Interviewer: How does an antibody grip a surface crowded with acidic side chains, which give up their water reluctantly? That is the problem at this site on an HPr family phosphocarrier protein from Eubacteriales.

The target sequence is: MIEIQVKINSTEEALRIVKEADKLDNDVDFMNGRVMVDAKSVIGVLSSDFSKPCKIVLLAERSDPGVETFIQTIQDNILKMEDTKR

The starting antibody Fv, with heavy chain (HC) and light chain (LC), is: VH: EVQLVESGGGLVQPGGSLRLSCAASGFNLSYHGMHWVRQAPGKGLEWVAATRPYRDDTTYADSVKGRFTISADTSKNTAYLQMNSLRAEDTAVYYCARGRGKRSGPPSYWGQGTLVTVSS VL: DIQMTQSPSSLSASVGDRVTITCRASQSINNNLAWYQQKPGKAPKLLIYSASSLRSGVPSRFSGSRSGTDFTLTISSLQPEDFATYYCQQSYSGYTFGQGTKVEIK

Designer: All the structures and outcomes here are computed, and none has been measured. Numbering runs sequentially along each chain, and HC or LC marks the antibody's residues. Each candidate is compared with the parent, the best design so far. The starting parent has no reliably predicted placement on the target.

Interviewer: What happens with HC Gly26Lys and Tyr31Ile, both in CDR-H1?

Designer: The candidate scores below the parent. It gains a positive charge and trades an aromatic ring for a branched side chain, but neither design docks convincingly, so contacts cannot explain the drop.

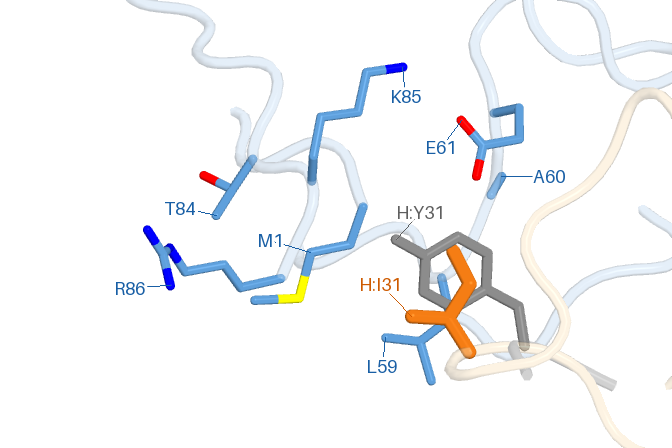
HC Tyr31Ile near target Met1, Leu59 and Ala60, with the old side chain gray, the new one orange and target residues blue. These views use one predicted model apiece and draw its polar contacts as dashes; a bond that most other predictions lack is treated as absent in the text.

Interviewer: And HC Tyr31Met with Tyr54Leu in CDR-H2?

Designer: That also scores below the parent. Both tyrosines give up their rings and hydroxyls for nonpolar side chains, and the binding position stays uncertain.

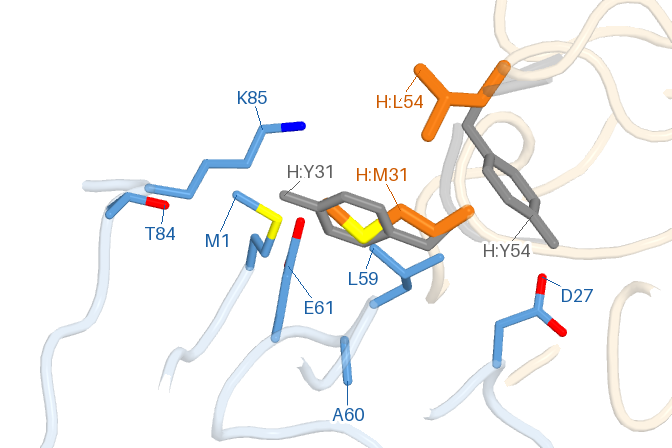
HC Tyr31Met and Tyr54Leu near target Met1, Asp27 and Leu59.

Interviewer: Suppose HC Tyr54Trp comes with Arg100Leu in CDR-H3?

Designer: The pair scores below the parent, still without a settled pose. Losing a positive charge could hurt against an acidic surface, but the larger ring may equally be responsible.

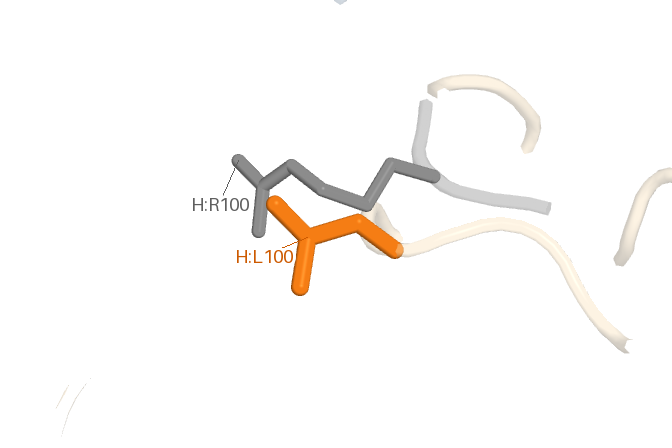
HC Arg100Leu in superposed models, with no target residue close enough to draw.

Interviewer: What about HC Ser108Ala in CDR-H3 and LC Tyr49Ile in the framework?

Designer: They score about level with the parent, which stays in place. Each removes a hydroxyl, but without a dependable pose this says little about what either position tolerates.

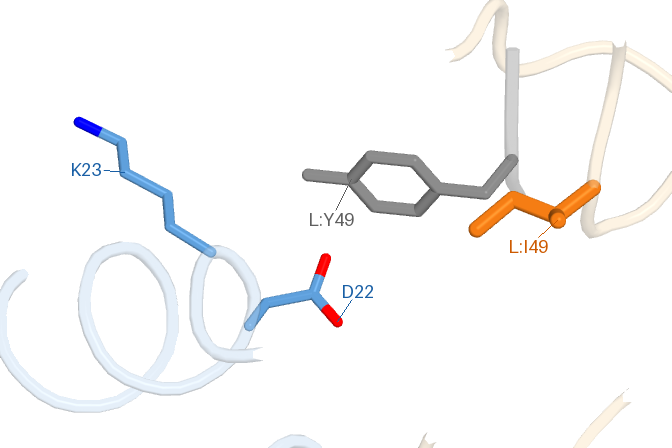
LC Tyr49Ile near target Asp22 and Lys23.

Interviewer: How do HC Lys102Gln and Tyr109Arg fare, both in CDR-H3?

Designer: This candidate scores far above the parent and takes its place. A credible pose emerges, in which the backbone of HC Gln102 hydrogen-bonds to target Asp27, while HC Arg109 grazes target Asp25 and Pro65. Net charge is unchanged, so moving the positive charge along the loop may be what helps, though neither substitution can claim the gain alone.

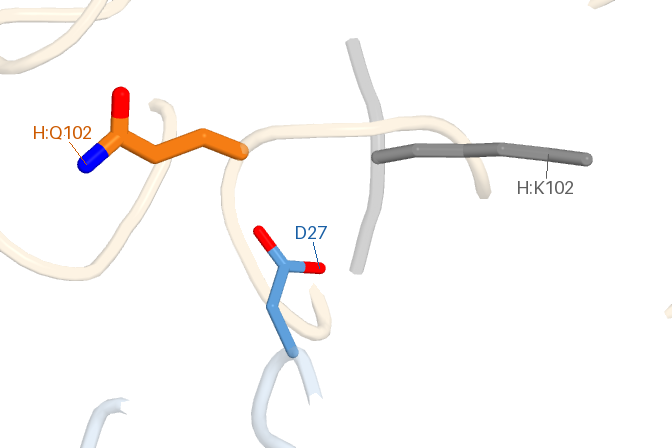
HC Lys102Gln beside target Asp27, in superposed models.

Interviewer: From that parent, what do HC Tyr31Thr and Arg98Asn do?

Designer: They score far below it, and the pose becomes unreliable. In the parent, HC Tyr31 hydrogen-bonds to the backbone of target Met1 and rests against Met1, Leu59 and Ala60. HC Arg98, at the base of CDR-H3, forms a salt bridge with target Asp25. Threonine probably cannot cover that patch, and neutral asparagine cannot form an ion pair.

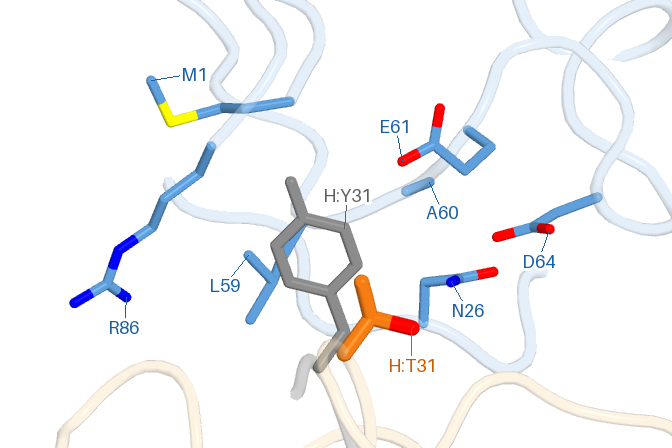
HC Tyr31Thr near target Met1, Leu59 and Ala60.

Interviewer: What if HC Tyr31Asp is paired with Arg100Phe?

Designer: The result scores far below the parent, with no trustworthy docking. HC Arg100 normally lies along target Asp25, makes a salt bridge with it and hydrogen-bonds to the backbones of target Asp22 and Leu24, despite the like charge of target Lys40 nearby. A phenyl ring offers none of that polar chemistry. Aspartate at HC 31 also puts a charge where a ring covered nonpolar groups.

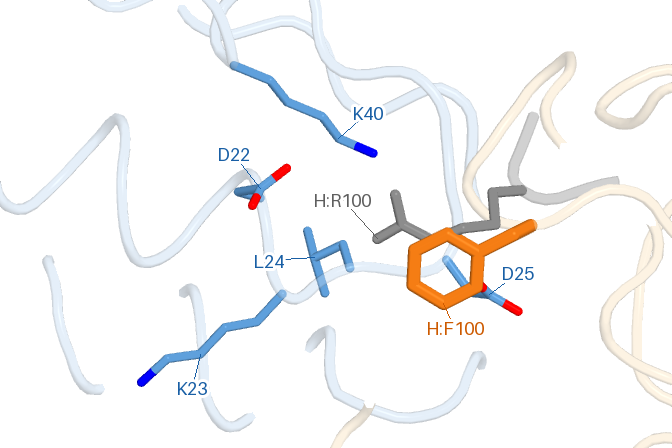
HC Arg100Phe superposed on the parent's pose, near target Asp22, Leu24, Asp25 and Lys40.

Interviewer: And HC Asn28Tyr in CDR-H1, together with Arg100Leu?

Designer: Again the candidate scores far below the parent and loses its defined pose. HC Asn28 had touched and hydrogen-bonded to target Glu61, where tyrosine may fit poorly. Leucine, like phenylalanine, cannot replace the charge and hydrogen bonds of HC Arg100. That suggests the arginine matters, although it never changes alone.

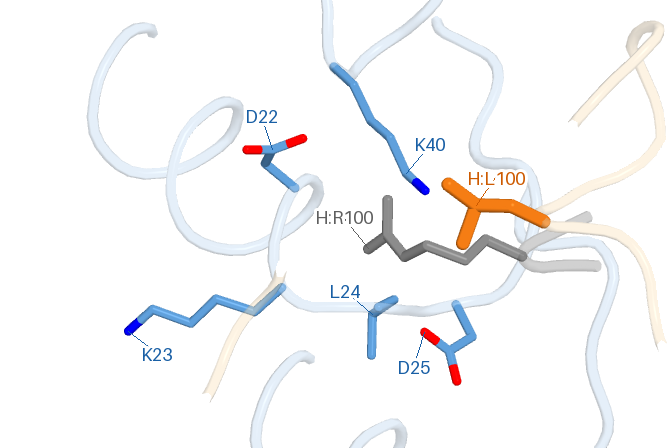
HC Arg100Leu near target Asp22, Leu24, Asp25 and Lys40.

Interviewer: Where do HC Gln102Gly and Arg103Lys land?

Designer: They score below the parent. HC Gly102 keeps the backbone hydrogen bond to target Asp27. HC Arg103, however, had contacted Asp27 and formed salt bridges with target Asp29 and Asp38, whereas lysine only brushes Asp38. Arginine's broad guanidinium group may span carboxylates better than lysine's amine. HC Arg55 picks up salt bridges to target Asp27 and Asp29, but other contacts slip, including HC Asn28's packing against target Glu61.

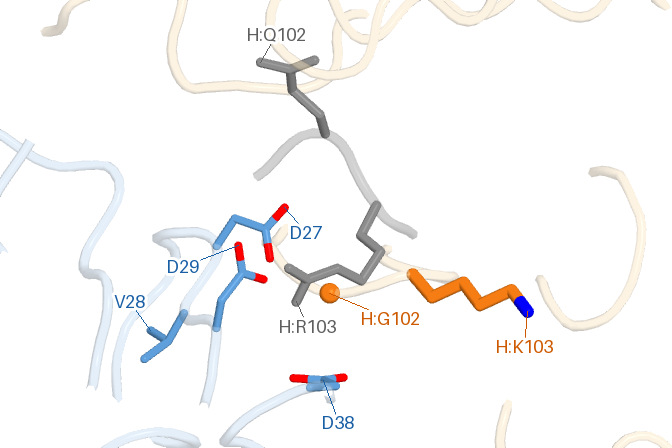
HC Gln102Gly and Arg103Lys near target Asp27, Asp29 and Asp38.

Interviewer: What comes of HC Gly26Trp with Ser108Ala?

Designer: This pair scores far below the parent, and its placement is uncertain. HC Gly26 had only skimmed target Asp64, and tryptophan may disturb a loop shape that glycine permits. Alanine removes the hydroxyl of HC Ser108, which had hydrogen-bonded to target Asp25. The earlier level result with that substitution came before there was a clear interface to lose.

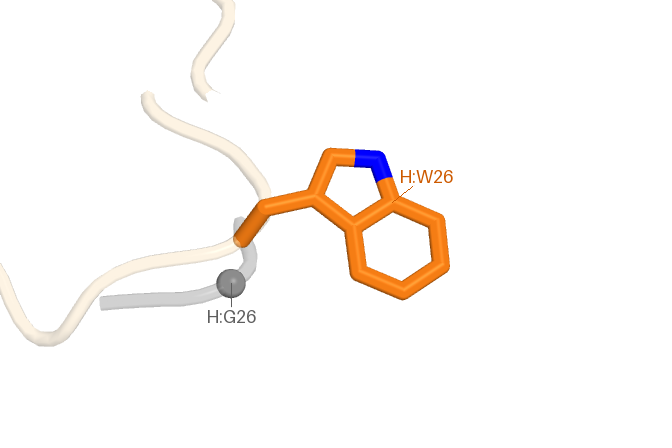
HC Gly26Trp, with no target residue close enough to draw.

Interviewer: How about HC Gly99Arg and Gly101Gln, on either side of HC Arg100?

Designer: They score far below the parent, leaving no convincing pose. Both glycines had lightly touched target Asp25, with HC Gly101 also near target Asn26 and Asp27. Long side chains may crowd this close approach or restrict the loop's bend, despite the added positive charge.

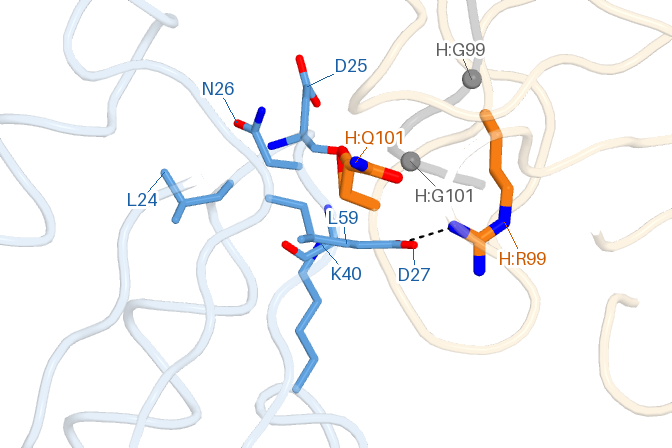
HC Gly99Arg and Gly101Gln near target Asp25, Asn26 and Asp27.

Interviewer: And HC Gly99Ala with Arg103Ala?

Designer: That candidate scores far below the parent. HC Ala99 still grazes target Asp25, but neighbouring HC Arg100 stops packing against it. HC Ala103 makes only a backbone hydrogen bond to target Asp38, so its salt bridges are gone. HC Arg55 again engages target Asp27 and Asp29, which apparently does not compensate.

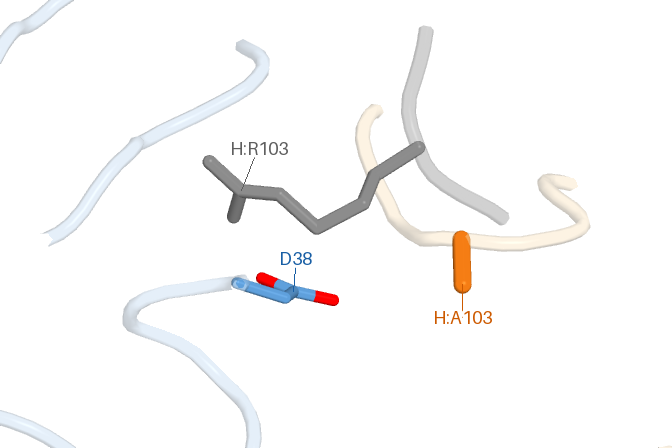
HC Arg103Ala beside target Asp38, in superposed models.

Interviewer: What about HC Gln102Ala with Arg109Tyr, which restores the starting tyrosine?

Designer: The combination scores far below the parent. HC Ala102 keeps the backbone bond to target Asp27, and HC Tyr109 still brushes target Asp25, though no longer Pro65. HC Asn28 loses its packing against target Glu61. These small changes hardly explain so large a drop, although the lost positive charge may contribute.

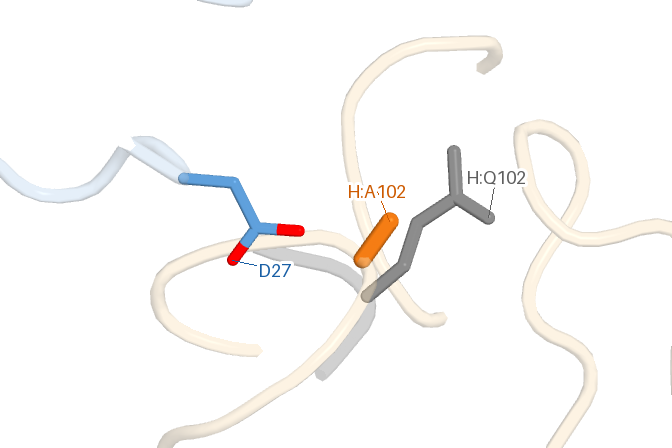
HC Gln102Ala beside target Asp27.

Interviewer: How does HC Arg55Tyr in CDR-H2 do alongside Pro106Ser in CDR-H3?

Designer: It scores above the parent, and both substitutions carry forward. HC Arg55 had no lasting contact, whereas tyrosine hydrogen-bonds to target Asp29 and lies against Asp29 and Leu59. A ring with a hydroxyl plausibly suits this border between acidic and nonpolar surface. HC 106 has no stable contact before or after, but serine could loosen the loop.

The pose also shifts. HC Tyr54 now packs against target Met1 and Leu59, and HC Gln102 against target Asp38, while HC Asn28 leaves target Glu61 and HC Val2 leaves target Pro65.

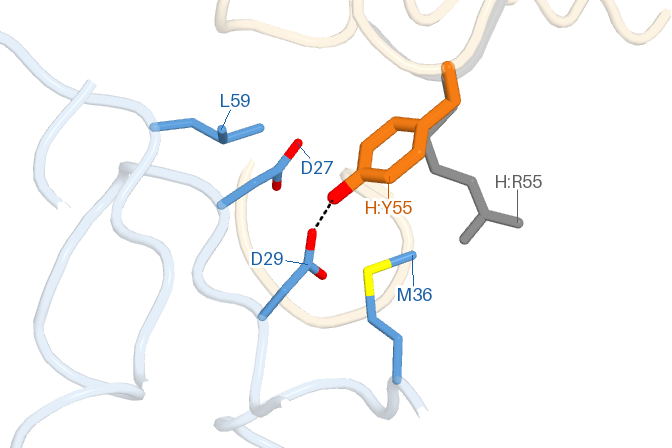
HC Arg55Tyr near target Asp27, Asp29, Met36 and Leu59, in superposed models.

Interviewer: What follows from HC Tyr55Phe and Ser108Gly?

Designer: The candidate scores below the parent. HC Phe55 loses both the hydrogen bond and the packing, and HC Gly108 loses serine's light touch on target Asp25. The pose shifts, restoring the older contacts with target Glu61 and Pro65 at the expense of those made by HC Tyr54. The tyrosine hydroxyl at HC 55 may anchor the newer arrangement, but the glycine could also play a part.

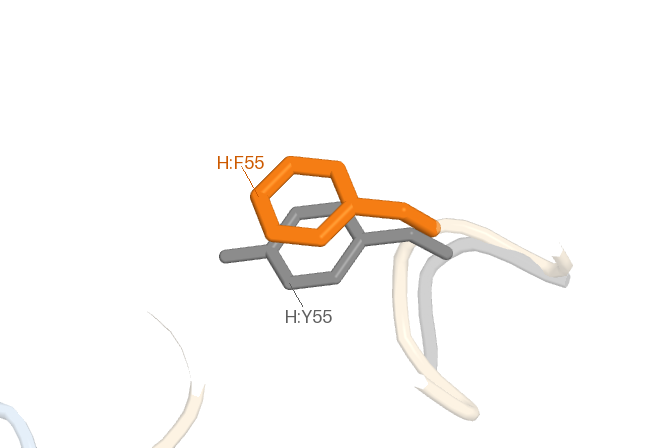
HC Tyr55Phe in superposed models, with no target residue close enough to draw.

Interviewer: And HC Arg109Tyr with LC Asn30Ser in CDR-L1?

Designer: Together they score below the parent. Either residue at HC 109 just grazes target Asp25, while LC Ser30 loses asparagine's faint contact with target Ile43. The contacts explain little, but both candidates that restore HC Tyr109 decline, which fits a longer-range benefit from arginine's charge.

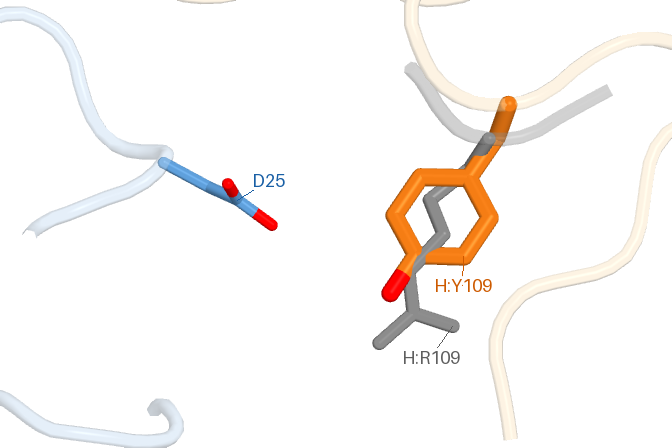
HC Arg109Tyr beside target Asp25.

Interviewer: What do HC Arg52Phe in CDR-H2 and LC Asn32Tyr in CDR-L1 bring?

Designer: They score far below the parent. Neither position holds a persistent target contact before or after, so the effect seems indirect. HC Tyr54 comes off target Met1, and HC Tyr55 loses its hydrogen bond to target Asp29 and its packing against Leu59. The new rings may alter how the loops sit.

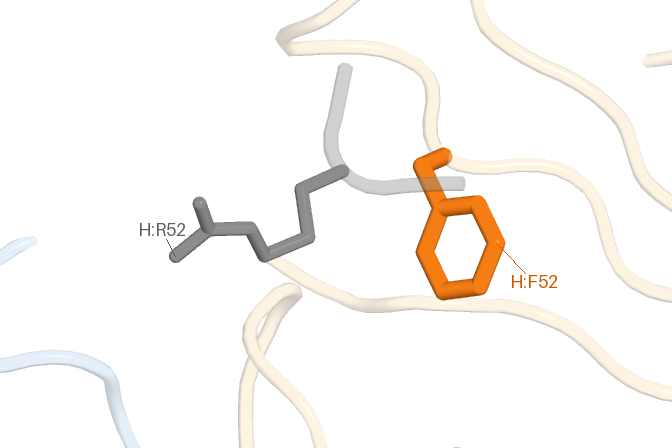
HC Arg52Phe, with no target residue close enough to draw.

Interviewer: What about HC Tyr54Thr with LC Asn30Tyr?

Designer: This one scores far below the parent. HC Thr54 still meets target Leu59 but no longer Met1, probably because it is too short, and LC Tyr30 loses the light contact with target Ile43. Farther away, HC Arg100 loses its hydrogen bond to the backbone of target Leu24, and LC Ser50 its bond to target Asp22.

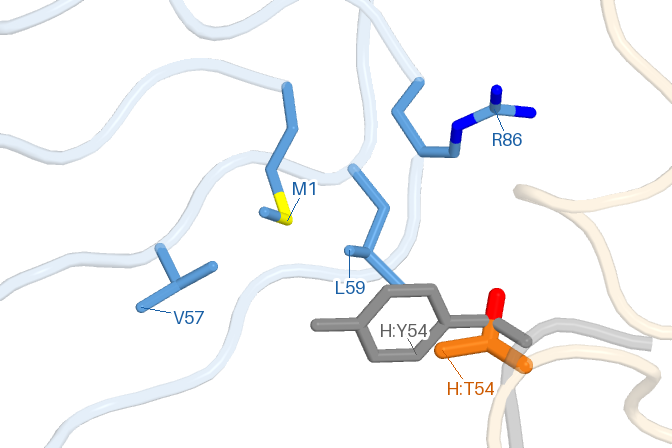
HC Tyr54Thr near target Met1, Val57, Leu59 and Arg86.

Interviewer: Which design comes out best overall?

Designer: The one carrying HC Arg55Tyr, Lys102Gln, Pro106Ser and Tyr109Arg. It scores far above the start and has a confidently predicted interface, though whether it really binds is unknown.

Its sequence is: VH: EVQLVESGGGLVQPGGSLRLSCAASGFNLSYHGMHWVRQAPGKGLEWVAATRPYYDDTTYADSVKGRFTISADTSKNTAYLQMNSLRAEDTAVYYCARGRGQRSGSPSRWGQGTLVTVSS VL: DIQMTQSPSSLSASVGDRVTITCRASQSINNNLAWYQQKPGKAPKLLIYSASSLRSGVPSRFSGSRSGTDFTLTISSLQPEDFATYYCQQSYSGYTFGQGTKVEIK

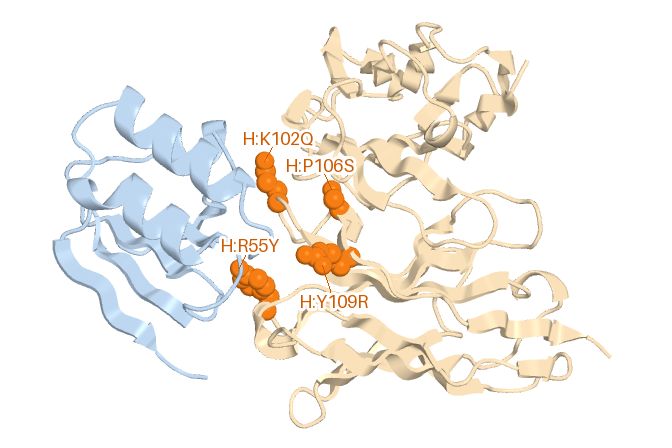
The whole complex, with the target pale blue, the antibody pale orange and side chains that differ from the start as orange spheres.

Interviewer: So what does this target want from a binder?

Designer: The predictions favor arginines around target Asp25, which forms salt bridges with HC Arg98, HC Arg100 and LC Arg55. They favor tyrosines over the target's Met1 and Leu59 patch, at HC 31, 54 and 55, with the hydroxyl of HC Tyr55 reaching target Asp29.

Neutral polar residues complete the interface. HC Gln102 lies against target Asp38, Lys40 and Ser41, HC Ser104 hydrogen-bonds to target Asp27, and HC His32 rests on target Asn26. LC Tyr49 and Ser50 meet target Asp22. Arginine also seems preferable at HC 103 and 109, although in this design HC 103 makes only a backbone bond, to target Asp38, and HC 109 is peripheral.

The models argue against enlarging HC Gly99 and Gly101, replacing the interface arginines with neutral residues, shrinking the tyrosines or adding bulky rings at the margins. Because substitutions come in pairs, each single-position preference remains an inference. Overall, the predictions favor positive charge placed where it meets a carboxylate, and hydroxyl-bearing rings where the surface turns nonpolar.